User: The target is the Uracil-DNA glycosylase-like domain-containing protein from Ktedonobacterales.

Target sequence: MRILQPKVVLLVGTMAIEAFCGKIKLEDCIGSYIDADGTLFLPLPHPSGVSRWLNDPAHKKLHQRALMLLADWRNRYNL

Starting nanobody, numbered sequentially along the chain: EVQLVESGGGLVQAGGSLRLSCAASGFTSSIRITYWYRQAPGKEREWVAAINRHGRTNYADSVKGRFTISRDNSKNTVYLQMNSLKPEDTAVYYCNVLLLDSDGRLRPYWGQGTQVTVSS

The two are predicted to dock like this:
């Protein structure tokens, strides 16, 4: 039996990310994802601190990649 | 196939030093971050140190100033230099890597661990 629509979990902010991924900086995980038993985990920066983090142009690119992954999953899996 | 081999553990007196190694092989992906974890008998596994692909390091409060994580990219090997060892540092030490695939997937891999025993 194949899973037609994977579960997607957003890991928002440093506390959620570290609880799942271990000690890691945002720049090392934002823009990437983890697939665990058919569940897709997407790290994202927390809204309350995101504007300062996005002052770095490289971080803006990572954030855009994360949003593009989410958009692709919404389209591919009709989320 | 991805392999992580820890080595360098052993028995040492309190105040002594050990250097652990984690040699990684069998992959075409890039290592995003390497961790050291440890687990003492009857306790939960705890994070010890991390080094990312840029060489930035981070440490648990209990080991800051005593332990140093480093990397030799020519050998795909990460080290944990442990100085001023205490009996409470006794544990099995594991390396854990996150490999980044070309599609953006992070995949975790674990070594089998190396025993460190610190006697009083």
């Amino acid at each position: 039996m194949r899973i037609l629509q994977p579960k997607v979990v957003l890991l928002v902010g440093t506390m959620a990310i570290e609880a799942f991924c271990g000690k890691i900086k945002l720049e090392d995980c934002i823009g990437s994802y983890i697939d665990a038993d058919g569940t897709l985990f997407l790290p994202l920066p927390h809204p309350s601190g995101v504007s300062r983090w996005l002052n770095d142009p490289a971080h803006k690119k990572l954030h855009q990649r994360a949003l593009m992954l989410l958009a692709d999953w919404r389209n591919r899996y009709n989320l | 196939e991805v392999q992580l081999v820890e080595s360098g553990g052993g028995l040492v007196q309190a105040g002594g030093s050990l250097r652990l190694s984690c040699a990684a092989s069998g992959f075409t992906s890039s290592i995003r971050i390497t961790y050291w974890y440890r687990q003492a008998p009857g306790k939960e596994r705890e994070w010890v140190a991390a080094i990312n692909r840029h060489g930035r390091t981070n440490y648990a409060d209990s080991v800051k100033g005593r332990f140093t994580i480093s990397r030799d990219n020519s050998k795909n090997t990460v080290y944990l230099q442990m100085n001023s060892l205490k009996p409470e540092d006794t544990a099995v030490y594991y390396c854990n890597v996150l490999l980044l695939d070309s599609d953006g997937r992070l995949r975790p891999y674990w070594g089998q661990g190396t025993q460190v025993t610190v006697s009083s």

All outcomes here are predictions drawn from computed structures of the complex, and neither is measured.

The first candidate is L98E, in the binder's CDR3, where the leucine grazes target I24. How does it fare?

Reply: It ranks worse than the starting design, with no reliable pose. A charge is probably costly beside the nonpolar target I24.

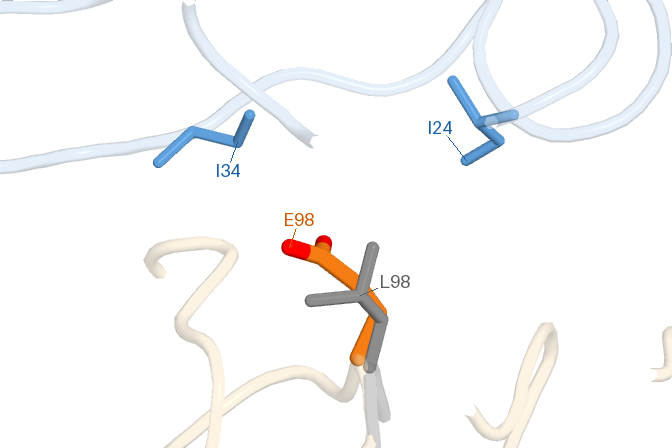
L98E overlaid on the earlier pose near target I24 and I34, with the old side chain gray, the new one orange and target residues blue. Only one of the repeated predictions is pictured each time, with dashes for its possible hydrogen bonds; a bond that most other predictions lack is treated as absent in the text.

User: Binder L106, also in CDR3, rests on target C29 and S32 and makes a backbone hydrogen bond with target Y33. What about L106W?

Reply: The predicted effect is negative, and the binder's placement becomes uncertain. Tryptophan may be too bulky where the backbones meet.

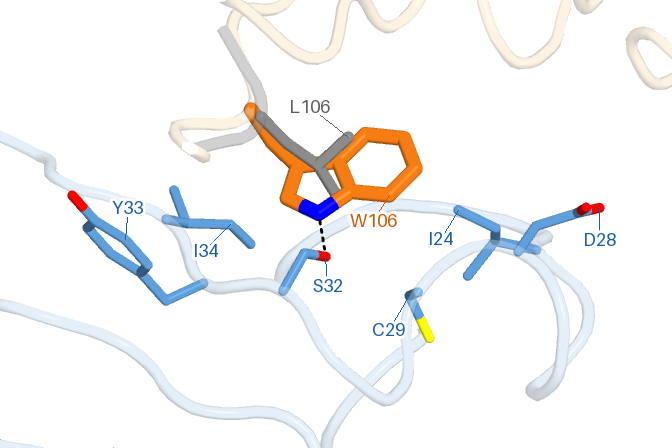
L106W with target C29, S32, Y33 and I34.

User: In CDR1, Y35 hydrogen-bonds to the backbone of target C21 and K23 and lies against G22 and K23. What does Y35M do?

Reply: It is predicted to be harmless but no gain, so the starting design remains the incumbent. Methionine only brushes target C21 and K23, suggesting that the tyrosine's hydrogen bonds are dispensable.

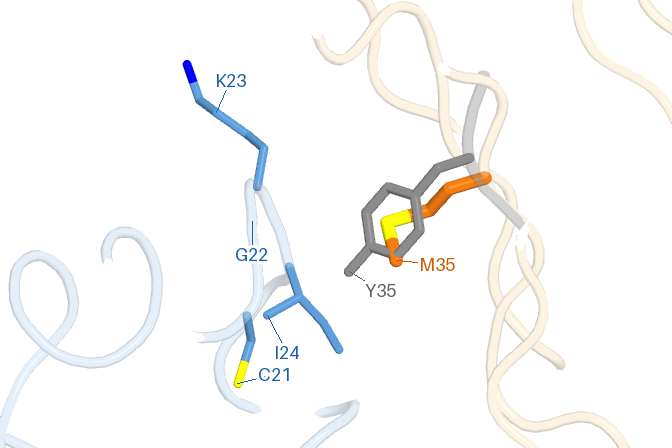
Y35M with target C21, G22, K23 and I24.

User: L106Y again replaces the leucine that sits on target C29 and S32 and pairs with the Y33 backbone. What happens?

Reply: This candidate ranks worse and has no trustworthy pose. With both aromatics losing, the site seems to prefer a smaller aliphatic side chain.

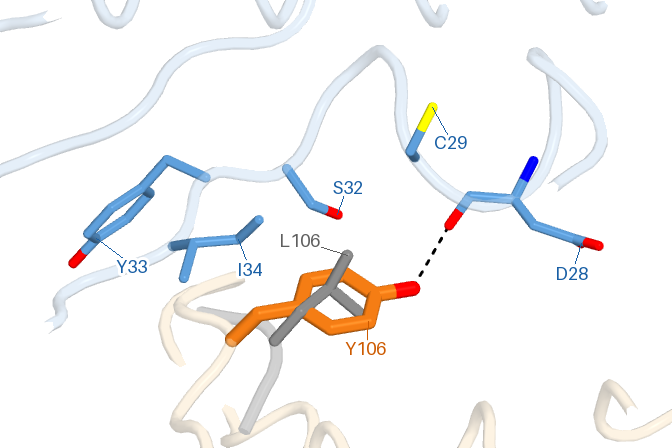
L106Y with target C29, S32, Y33 and I34.

User: Binder I33, in CDR1, leans on target I24. And I33V?

Reply: The substitution is predicted to be helpful, and this becomes the incumbent. Valine keeps the contact with target I24. Its smaller size may fit more easily, though the contacts do not explain the gain.

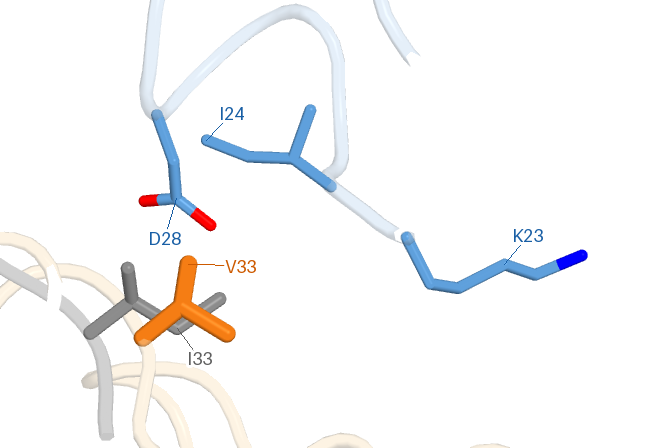
I33V with target K23, I24 and D28.

User: Y35N replaces the tyrosine that covers target G22 and K23 and bonds to the C21 and K23 backbone. How does it compare?

Reply: It ranks far worse than the incumbent, with no dependable pose. Since methionine is tolerated, this position probably needs length and nonpolar bulk, which asparagine lacks.

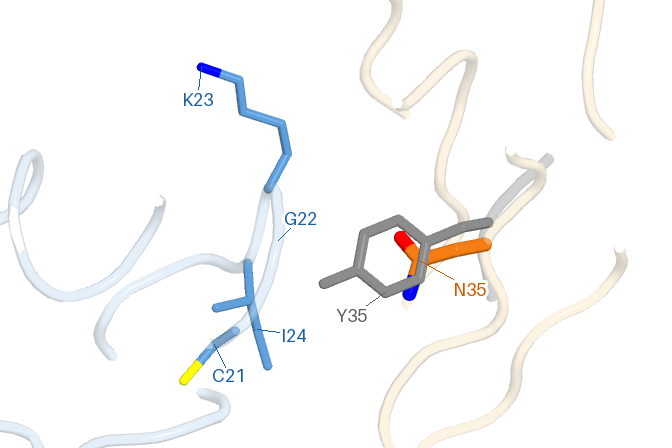
Y35N with target C21, G22, K23 and I24.

User: In the incumbent, R32 of CDR1 lies against target D28. What is the prediction for R32M?

Reply: The effect is negative, and the model cannot place the binder with confidence. Methionine has length but lacks the charged, hydrogen-bonding tip that likely suits an aspartate's surroundings.

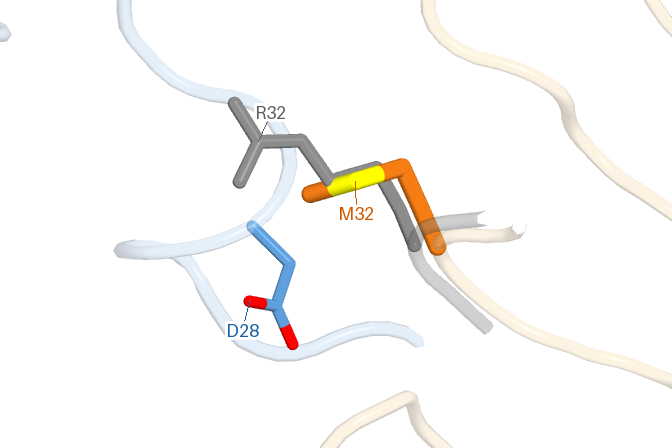
R32M with target D28.

User: Binder R56, in CDR2, sits close to the similarly charged target K25. What comes of R56N?

Reply: It ranks better and joins I33V in the incumbent. Asparagine settles against target K25, and removing the repulsion between positive charges is the likely benefit.

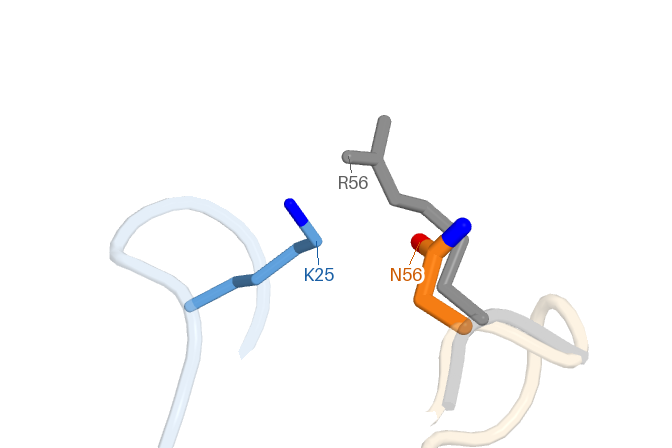
R56N with target K25.

User: N52, also in CDR2, touches and hydrogen-bonds to target D28. What about N52D?

Reply: The ranking is about level, so the incumbent stays. The aspartate puts a like charge near target D28, but binder R32 and R53 gain packing on D28, and H54 gains a hydrogen bond to it. These may offset the repulsion.

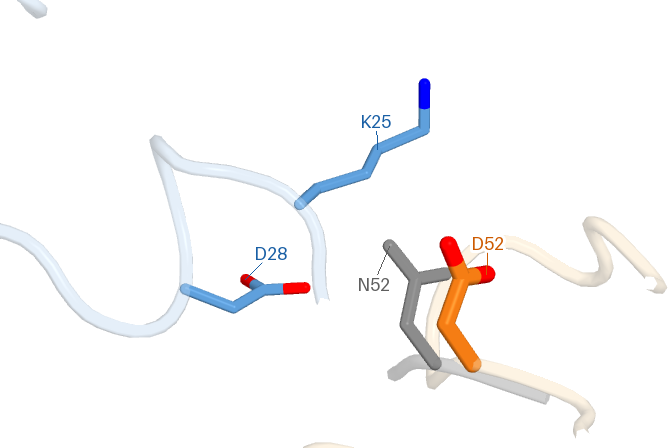
N52D with target K25 and D28.

User: In the incumbent's current model, R32 only skims target D28. How does R32K do?

Reply: It is predicted to be harmful, although lysine makes fuller contact with target D28. The contacts leave this unexplained. Taken with methionine, it suggests that arginine's broad guanidinium group matters beyond length or charge.

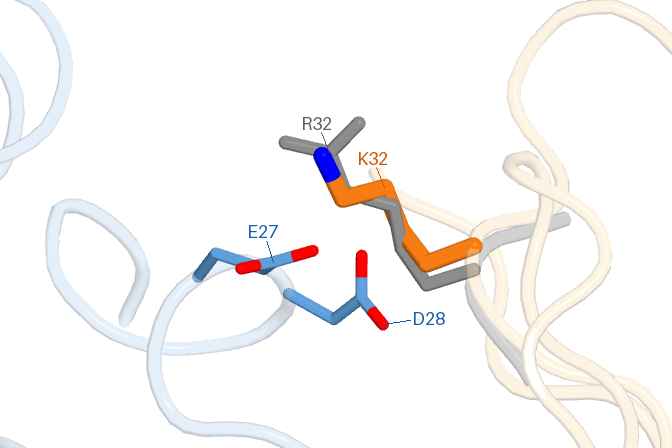
R32K with target E27 and D28.

User: L100, in CDR3, makes glancing contact with target S32. And L100F?

Reply: The predicted effect is strongly negative, and no convincing pose emerges. A rigid ring may crowd the interface or disturb the loop.

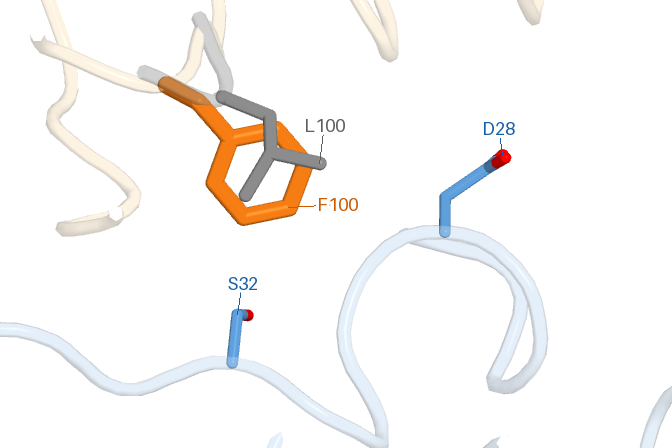
L100F with target D28 and S32.

User: L98I changes the leucine that lightly touches target C21 and I24. Where does it rank?

Reply: It ranks worse, and isoleucine has no consistent target contact. Binder R32 gains contacts with target D28, and binder D103 a hydrogen bond to target Y33, but the binder's Y35 and N56 lose their packing on target G22 and K25. Leucine's shape, as well as its nonpolar character, may help seat the binder.

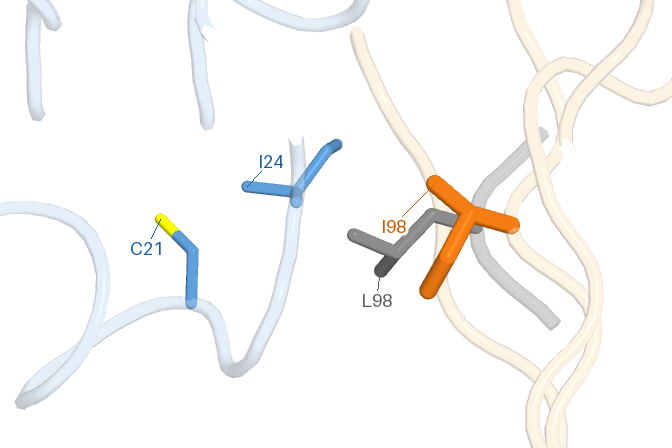
L98I with target C21 and I24.

User: Binder V33 rests against target I24. What does V33K bring?

Reply: It ranks far worse, leaving the pose unresolved. Lysine probably brings an unwelcome charge to a nonpolar contact flanked by target K23 and K25.

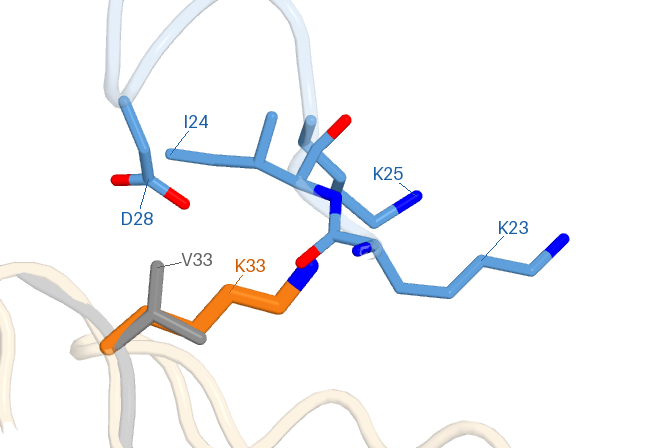
V33K overlaid on the earlier pose, with target K23, I24, K25 and D28.

User: G104, in CDR3, shares a backbone hydrogen bond with target Y33. What about G104A?

Reply: The substitution is predicted to be neutral and is not kept. The bond persists, so glycine's flexibility seems unnecessary, but the methyl group adds no packing.

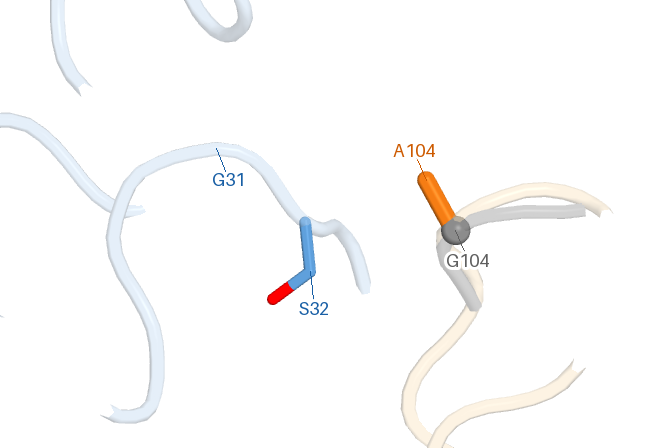
G104A with target G31 and S32.

User: And G104I, at the same glycine bonded to the backbone of target Y33?

Reply: It ranks far better and becomes the incumbent. Isoleucine keeps the bond and packs against target Y33 and the helix residue L69, apparently reaching nonpolar surface that alanine cannot. Binder R32 gains packing and a backbone bond at target D28, and binder L106 reaches target I34, while binder N52 loses its packing on D28.

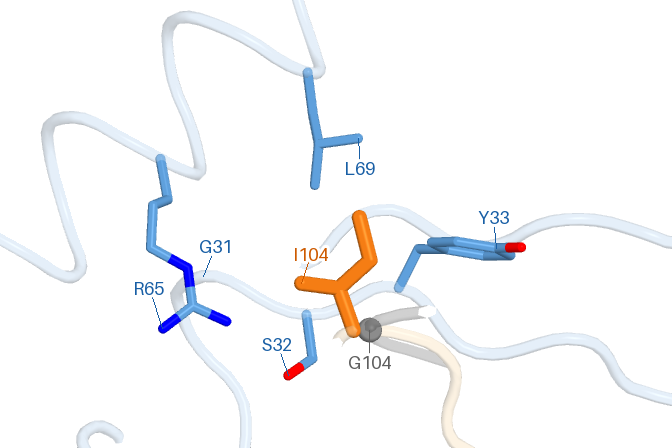
G104I with target G31, S32, Y33, R65 and L69.

User: D101, in CDR3, has no lasting contact with the target. What does D101L do?

Reply: Little change is predicted, so the incumbent stands. Leucine finds no stable contact either, which likely explains the tolerance. Binder L98 gains packing on target I34, while the binder's L106 and R107 lose theirs on target C29 and D35.

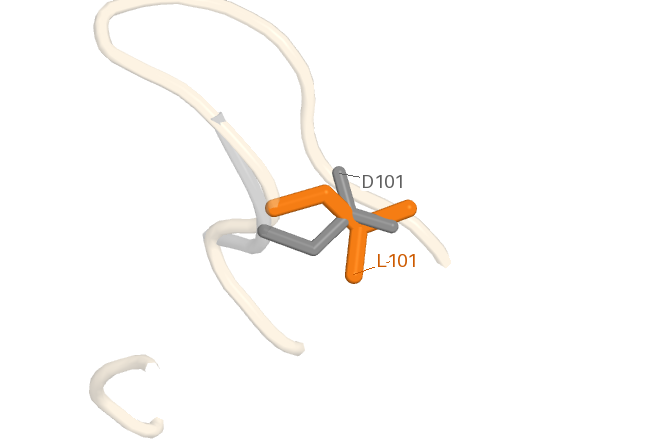
D101L, with no target residue near enough to draw.

User: R107, in CDR3, lies against target D35 and forms a salt bridge with it. How does R107Q fare?

Reply: The predicted effect is negative, so it is dropped. Glutamine scarcely reaches target D35, and the lost salt bridge is the probable cause. Binder P108 gains contact with target I34, while binder L106 loses contact with target C29.

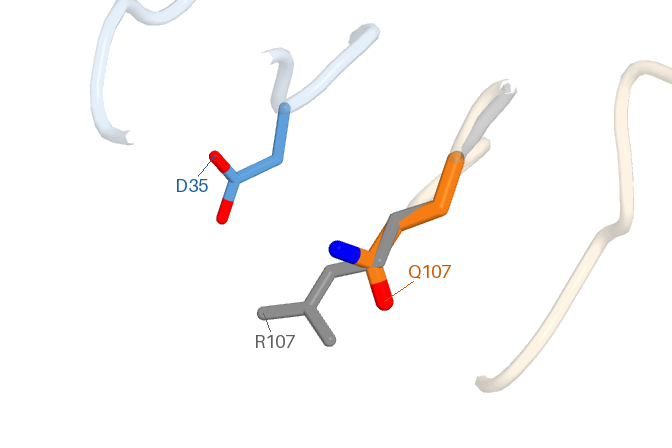
R107Q with target D35.

User: Which design is best overall, and what does this target want?

Reply: The best carries I33V, R56N and G104I. It ranks far better than the start, with a confidently predicted interface.

Final sequence: EVQLVESGGGLVQAGGSLRLSCAASGFTSSIRVTYWYRQAPGKEREWVAAINRHGNTNYADSVKGRFTISRDNSKNTVYLQMNSLKPEDTAVYYCNVLLLDSDIRLRPYWGQGTQVTVSS

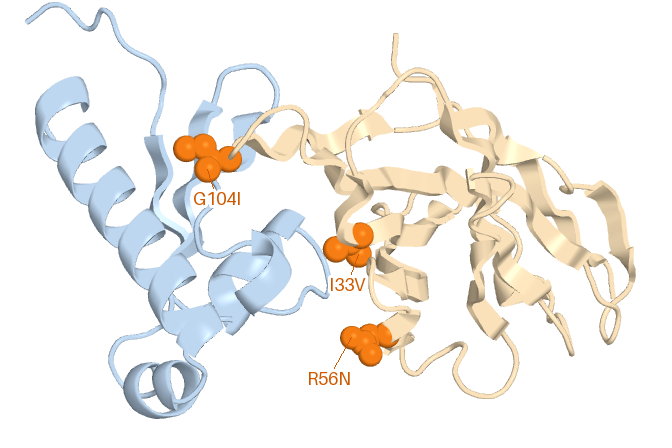
The final complex, with the target pale blue, the binder pale orange and the substituted side chains as orange spheres.

The predictions favor a CDR3 that pairs its backbone with the target strand from Y33 to D35. Along it, binder position 104 wants a nonpolar side chain that reaches target Y33 and L69, position 106 prefers leucine against target C29, S32 and I34, and position 107 prefers arginine opposite target D35.

At the target's C21 to K25 stretch, they favor a small hydrophobic residue at binder 33, tyrosine or methionine at 35, and neutral asparagine at 56. Target D28 is met by binder R32, N52 and R53, with arginine preferred at 32. Leucine is best retained at binder 98 and 100 despite its light contacts.

The predictions argue against aromatics at binder 100 and 106, charged residues at 33 and 98 beside target I24, a short polar side chain at 35, and a positive charge facing target K25.